User: A glutamine on a strand, flanked by leucines and charged side chains, marks this site on a DUF2203 family protein from the Terrabacteria group.

The target sequence is MQRLRTYTVDEANRELPRVRPIVAQIAELSALRPDLEEQLRMAEYAMQRPSANGEEREREQQARDAVQGAEEELLKAVLSLNSMGIQLKGPLEGLIDFPSYRDGELVELCWKLGEERVDHWHHVGEGFGGRKKL

The starting minibinder, which has two helices, is MRRKKIKKIILKDQLRQLAPKLRILYEREEKNGGPTEESRKRIEIIKEEIEEVKRELERLESQ

This is the structural model for those sequences.
Amino acid sequence: MQRLRTYTVDEANRELPRVRPIVAQIAELSALRPDLEEQLRMAEYAMQRPSANGEEREREQQARDAVQGAEEELLKAVLSLNSMGIQLKGPLEGLIDFPSYRDGELVELCWKLGEERVDHWHHVGEGFGGRKKL
Amino acid sequence: MRRKKIKKIILKDQLRQLAPKLRILYEREEKNGGPTEESRKRIEIIKEEIEEVKRELERLESQ
């Protein structure tokens, strides 16, 4: 679609209670996935050994289910942000931008997981490193 | 391979939003009487971001 959803500072802060748990889940699941994938690889290797039995098969299935479950929940969370027009910039860091206007100029309101409120902005294209206090 | 699905979804949404941002920046140039050094810089940054996202999507789809 050619239309960009934008937020005022007040609108972004009103959405933040709903947005914060979504971003937190994205960050948590993104951080967890490498460990889950490693556990699956180890379980798959254990199934190749001559001593493998039903216990190893159950562990492999549990590891596979864990990876799949994490991926499904991460996908749901990402799609939820997309539907709100909120831009996920750093999944692990919990970094998001809200498109906005400041004195008639298109800008981005910047929020990072752990911050109390949306109180920073940056010019389009500058990212977190260029952000300024509101 | 399995990891790529979510990364692709994130990148596709980024690309979807970059196009209207670029259009808005060009429209502001027209309203302000033409390009300035700053407006050209912003537009070039967004163009480069669009190309970078496209390259990464192509890379992921070729794996």

How should I read the outcomes of mutating this binder?

Expert: Structures and binding effects alike are computed, so experiments might show something different. Each variant is compared with the reference, the best design so far.

User: Does R16->H/E38->D make a better or a worse binder? R16 only grazes target N82, and E38 target H123.

Expert: A far worse one, by prediction. H16 has no stable partner, and D38 lies near target E105. Repulsion between those acids may contribute, but the contacts hardly explain so large a drop.

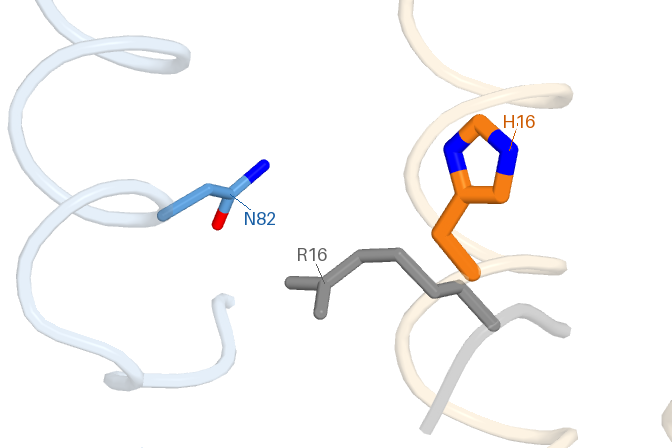
R16->H beside target N82, with the old side chain gray, the new one orange and the target's residues blue. Throughout, dashed lines are the polar contacts of just the one model drawn; the discussion ignores those that don't recur across predictions.

User: What affinity change is expected for I9->E? I9, in the first helix, rests on target L75.

Expert: A predicted increase, making this the reference. The binder shifts, E9 lies against target L79, and binder R3 gains a salt bridge to target E71. A flexible side chain with a polar tip may suit this spot better than a branched hydrocarbon.

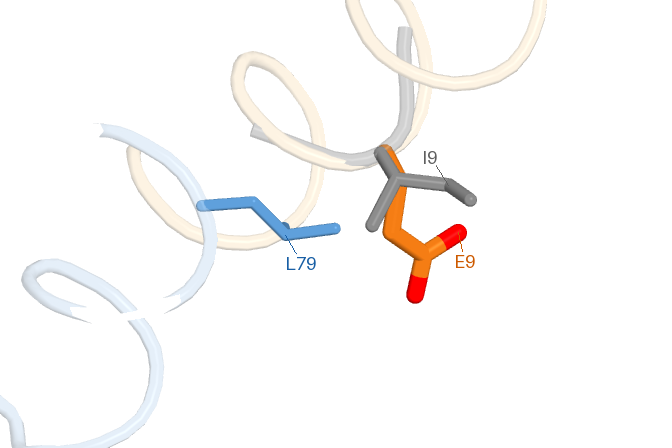
I9->E with target L79, the old binder laid onto the new pose.

User: Where does P20->T/K21->L stand? P20 sits against target Q2, R3 and L4. K21 lies on target L106 near K89, hydrogen-bonding to Q87 and forming a salt bridge with E108.

Expert: Far behind the reference in predicted binding. The binder has no reliable placement. Leucine cannot make lysine's polar contacts, a plausible cause, though T20 may share the blame.

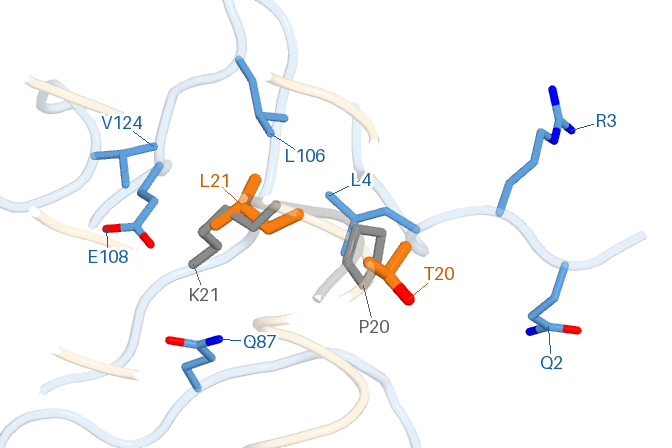
P20->T/K21->L with target Q2, R3, L4, Q87, L106 and E108.

User: Is the binder better or worse with R28->K? R28 skims target D103, G104 and E105.

Expert: Neither; it is predicted to stay comparable, and R28 is kept. K28 just reaches target G104, so one loosely engaged cation seems to replace another.

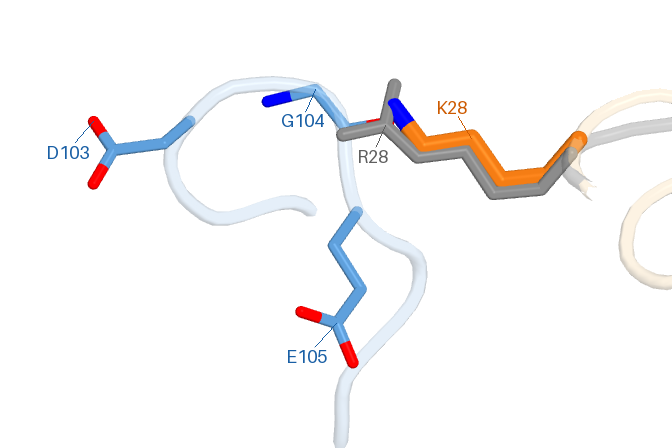
R28->K beside target D103, G104 and E105.

User: How should affinity change with R2->D/R23->D? R2 forms a salt bridge with target E72, near K76. R23 leans on target M1 and hydrogen-bonds to the Q2 backbone.

Expert: A decrease is expected. Neither aspartate keeps a steady contact. Short acids can replace neither the salt bridge nor the hydrogen-bond donor, and either loss could be responsible.

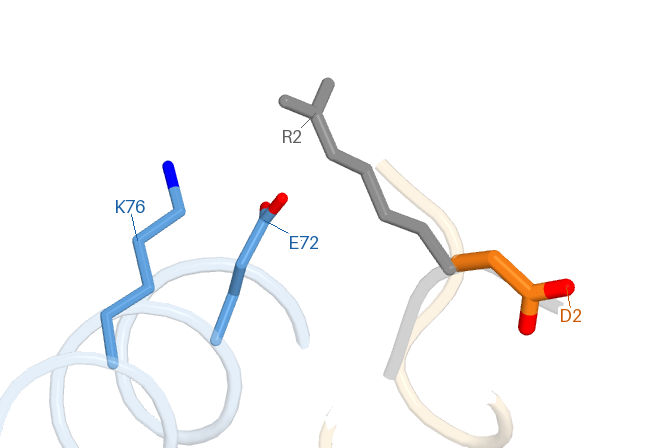
R2->D with target E72 and K76.

User: Where does K7->A/Q14->Y/R23->M fall? K7 pairs with target E71 and rests on L75, Q14 brushes target N82, and R23 meets target M1 and Q2.

Expert: Far behind the reference, as modelled. No dependable bound arrangement emerges. Removing a salt bridge and a backbone hydrogen bond while adding a bulky ring may be too much, but the effects cannot be separated.

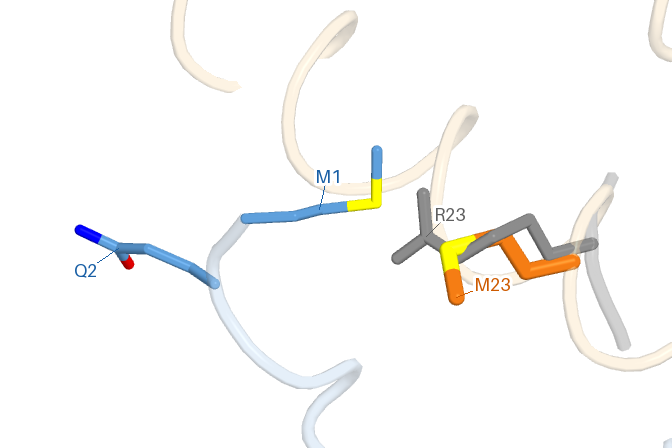
R23->M with target M1 and Q2.

User: Does Q17->E/K21->H help or hurt? Q17 sits on target G85, while K21 engages target Q87, L106 and E108.

Expert: It gives a far worse predicted binder, whose position is uncertain. Histidine is shorter than lysine and mostly neutral, so it probably fails to pair with target E108. The added acid at 17 may also cost something.

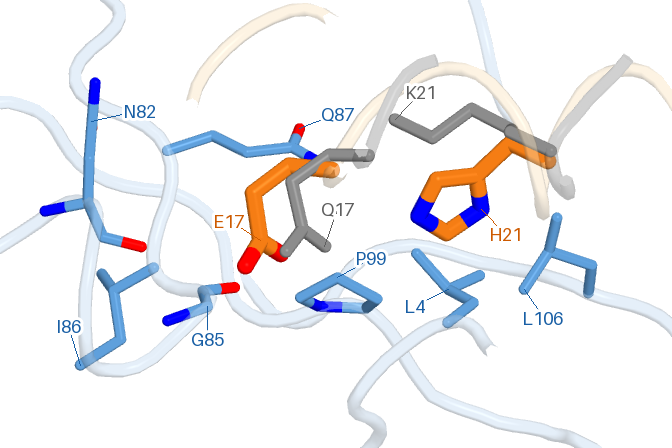
Q17->E/K21->H laid onto the earlier design's pose, with target L4, G85, Q87 and L106.

User: What is expected of affinity for R23->E/R42->Y? R23 contacts target M1 and Q2. R42, in the second helix, pairs with target E105, hydrogen-bonds to H123 and lies against H123 and V124.

Expert: A large predicted decrease. E23 loses its partners, while Y42 keeps the packing without the polar bonds. Both mutations make the binder more negative, which probably suits this acid-rich site poorly.

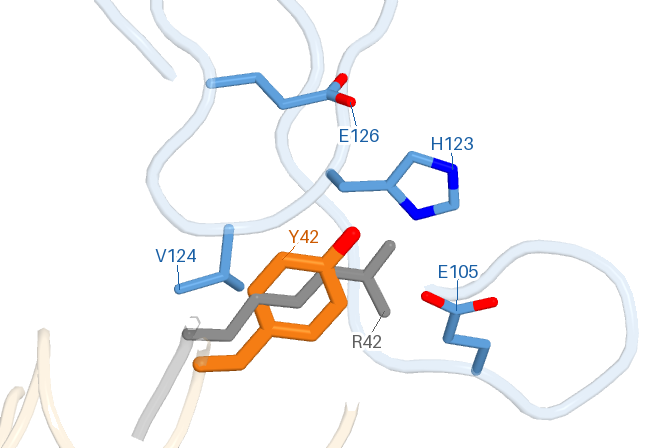
R42->Y with target E105, H123, V124 and E126.

User: How does I6->L/P20->Q compare? I6 touches target L75, K76 and L79, and P20 target Q2, R3 and L4.

Expert: It is predicted to be ahead, and becomes the reference. L6 rests on target L75, and Q20 lies on target L4 and hydrogen-bonds to the Q2 backbone, which proline cannot do. Binder Q17 gains a bond to target Q87, and binder R42 switches from target E105 to E126. The new bonds may explain the gain, although binder R23 loses its own and neither mutation is tested alone.

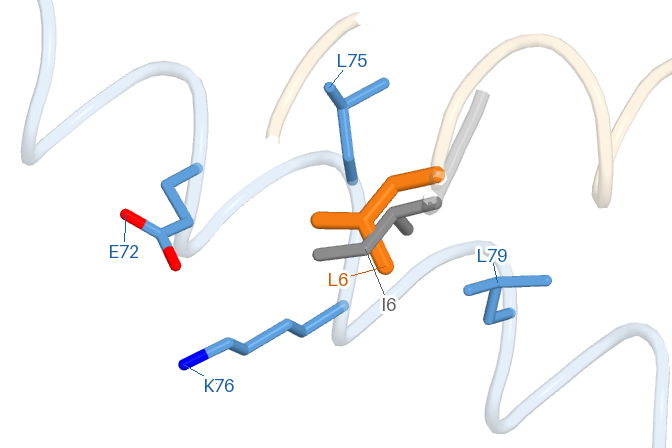
I6->L with target E72, L75, K76 and L79.

User: Is L6->V/E9->R/I45->V better or worse? The old residues sit on target L75, L79 and G125, respectively.

Expert: Neither, by prediction, so the reference stands. Each replacement keeps the same partner. The tolerated charge reversal suggests that position 9 works through the stem of its side chain more than through a negative charge.

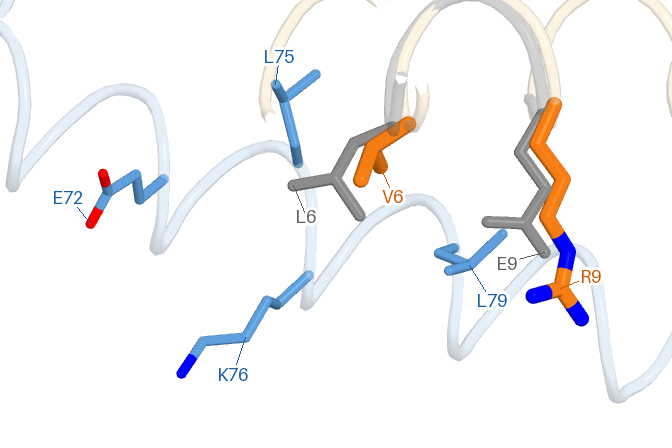
L6->V/E9->R with target E72, L75, K76 and L79.

User: What happens to expected affinity with Q17->M/R23->Q/K31->R? Q17 touches target L4 and hydrogen-bonds to Q87 and the G85 backbone. R23 leans on target M1, and K31 has no regular partner.

Expert: No computed change to speak of. M17 lies across target N82, G85 and Q87, Q23 grazes target M1, and R31 stays free. Packing may make up for the lost hydrogen bonds, and arginine at 23 seems dispensable in this reference.

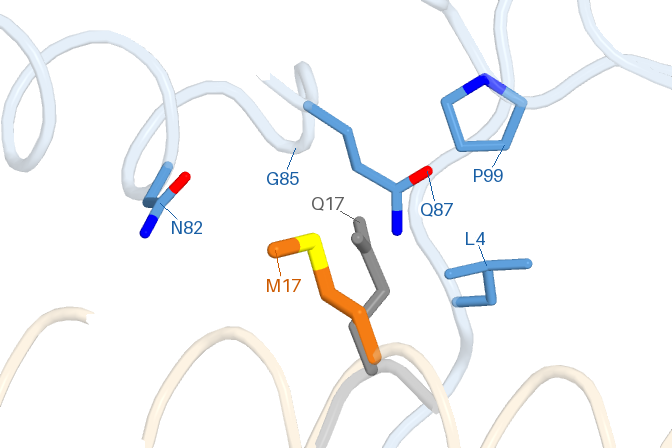
Q17->M with target L4, N82, G85, Q87 and P99.

User: Where does D13->N/Q17->M stand? D13 lightly touches target L79 and N82, and Q17 bonds to target G85 and Q87.

Expert: Level with the unchanged reference, as modelled. N13 remains marginal and M17 rests on the same two target residues, so the fit appears largely preserved.

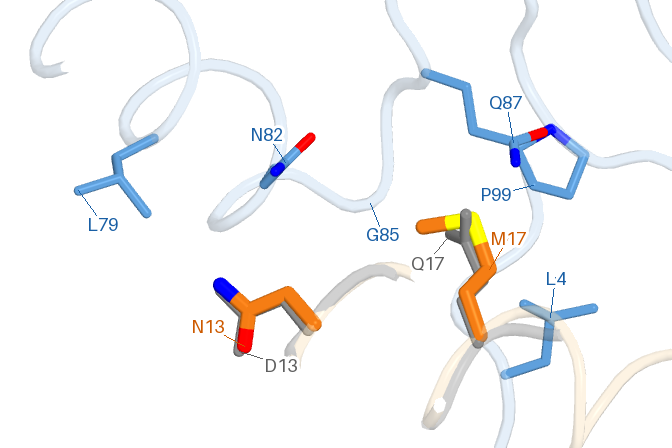
D13->N/Q17->M with target L79, N82, G85 and Q87.

User: Does R16->Y/Q20->W/K21->V make a better or a worse binder? R16 skims target Q2, Q20 holds target Q2 and L4, and K21 engages target L4, Q87, L106 and E108.

Expert: A far worse one is predicted. The binder docks differently, with W20 on target L74, V78 and P91, V21 on target L75 and L79, and Y16 unengaged. Hydrophobic replacements probably remove the polar pairings that set its position.

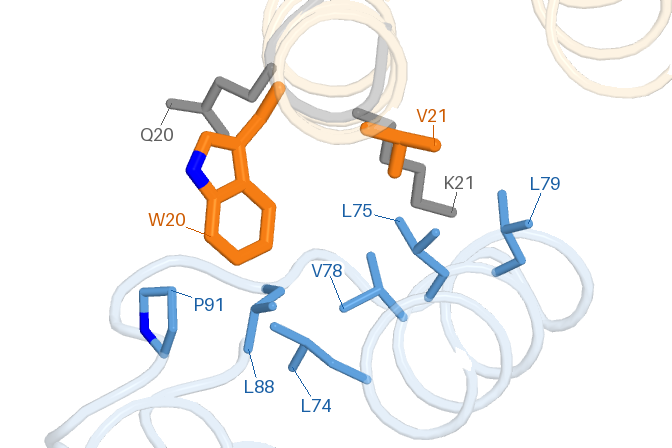
Q20->W/K21->V with target L74, L75, V78, L79 and P91, the old binder laid onto the new pose.

User: What affinity change is expected for Q14->T? Q14 only just reaches target N82.

Expert: None of note is predicted. T14 touches it just as lightly, suggesting a peripheral position.

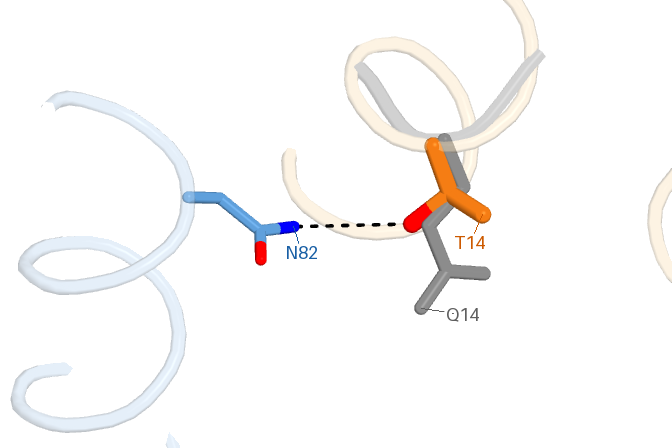
Q14->T beside target N82.

User: Where does D13->N fall alone, given D13's faint contact with target L79 and N82?

Expert: Level with the reference in predicted binding. N13 makes the same faint contacts, so the charge appears unimportant.

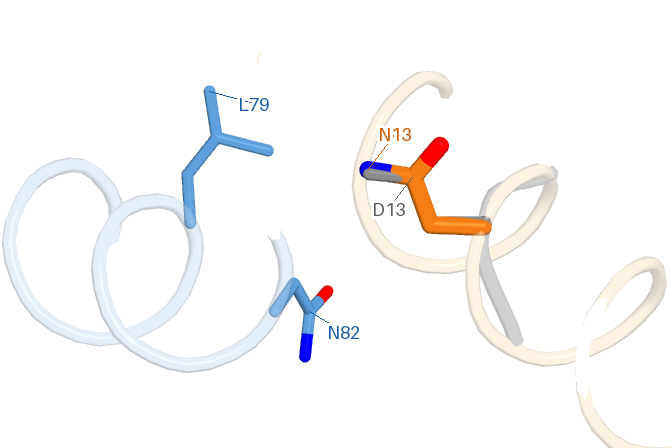
D13->N with target L79 and N82.

User: Does Q14->L/Q20->L help or hurt? Q14 brushes target N82, and Q20 lies on target L4 and bonds to the Q2 backbone.

Expert: Neither; modelled binding stays comparable. L14 meets target Q87, L20 covers target Q2 and L4, and binder Q17 loses its bond to Q87. Added packing may offset the missing hydrogen bonds, so the one at 20 looks replaceable.

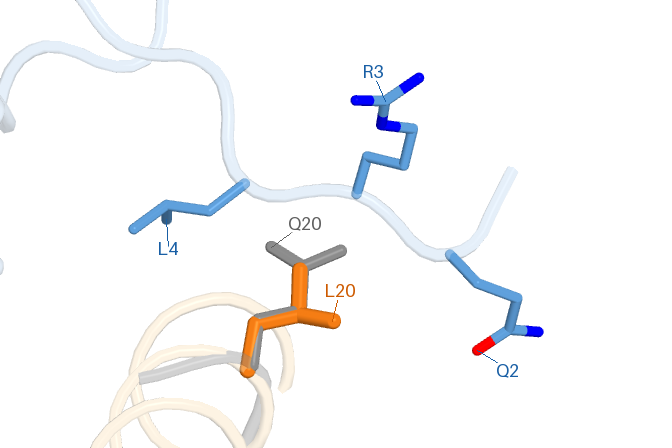
Q20->L with target Q2, R3 and L4.

User: How should affinity respond to R2->L? R2 rests on target E72 and pairs with it, close to K76.

Expert: No real change is expected. L2 still rests on target E72. Losing the salt bridge may be balanced by relief from repulsion with target K76, and leucine keeps a contact that aspartate does not.

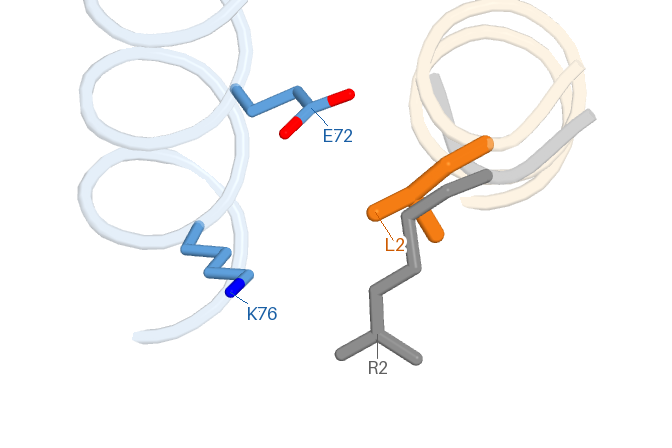
R2->L with target E72 and K76.

User: Where does Q17->M stand by itself? Q17 touches target L4 and bonds to G85 and Q87.

Expert: Level, by prediction, so Q17 stays. M17 lies against target G85 and Q87, where a neutral side chain of similar length apparently serves equally well.

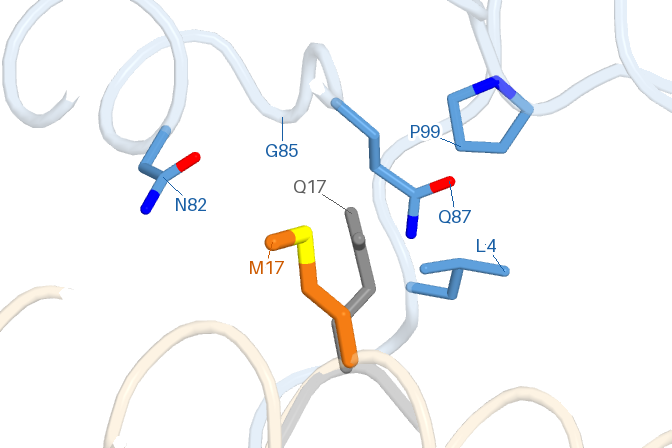
Q17->M among target L4, N82, G85, Q87 and P99.

User: Is R3->I/I24->A/R28->I better or worse? Binder R3 lies along target Q68, E71, E72 and L75, with a salt bridge to E71. I24 sits on target L4 and L106, and R28 bonds to the backbone of target G104.

Expert: Better, as predicted, and it becomes the reference. I3 keeps the same neighbors without the salt bridge. A24 only grazes target Y101 and L106, while I28 settles onto target Y101, E105 and L106. Shrinking 24 may let I28 cover this largely hydrophobic patch, but no single mutation can take the credit.

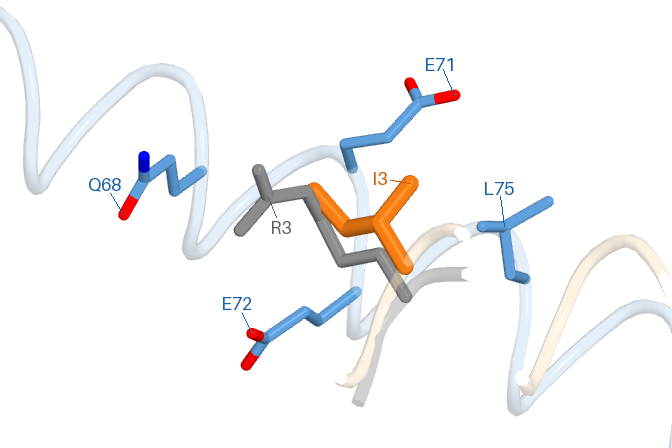
R3->I with target Q68, E71, E72 and L75.

User: Which design is best overall?

Expert: The one carrying R3->I/I6->L/I9->E/P20->Q/I24->A/R28->I, which is predicted to bind far better than the start.

Its sequence is MRIKKLKKEILKDQLRQLAQKLRALYEIEEKNGGPTEESRKRIEIIKEEIEEVKRELERLESQ

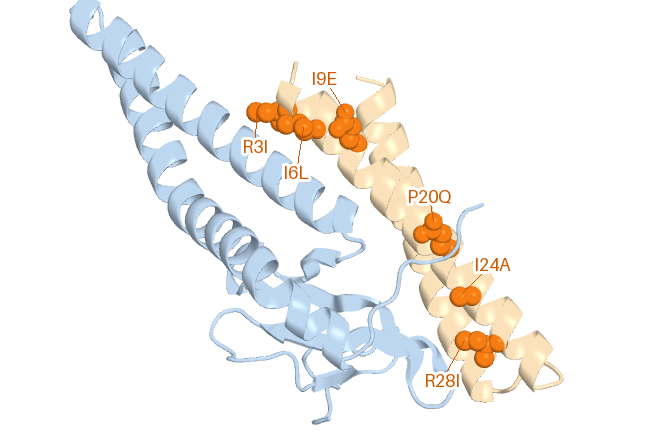
The final complex, with the target pale blue, the binder pale orange and side chains that differ from the start as orange spheres.

User: What does this target want from a binder?

Expert: The predictions favor aliphatic side chains at binder positions 3, 6 and 10 along the target helix bearing L75 and L79, with a long, polar-tipped residue at 9. In the middle, they favor lysine at 21, reaching target Q87 and E108 across L106. Every variant lacking it fares far worse, though each also carries other mutations. Nearby, glutamine or methionine fits at 17, and glutamine or leucine at 20.

Further along, they favor a small residue at 24 together with a hydrophobic one at 28, facing target Y101 and L106. On the second helix, R42, I45 and I46 hold the target loop from H123 to E126. Positions 13 and 14 tolerate modest changes. The predictions argue against replacing K21 and, with the same caution about combined mutations, against acids at 2 and 23, removing K7 or R42, and the pair R16->H/E38->D.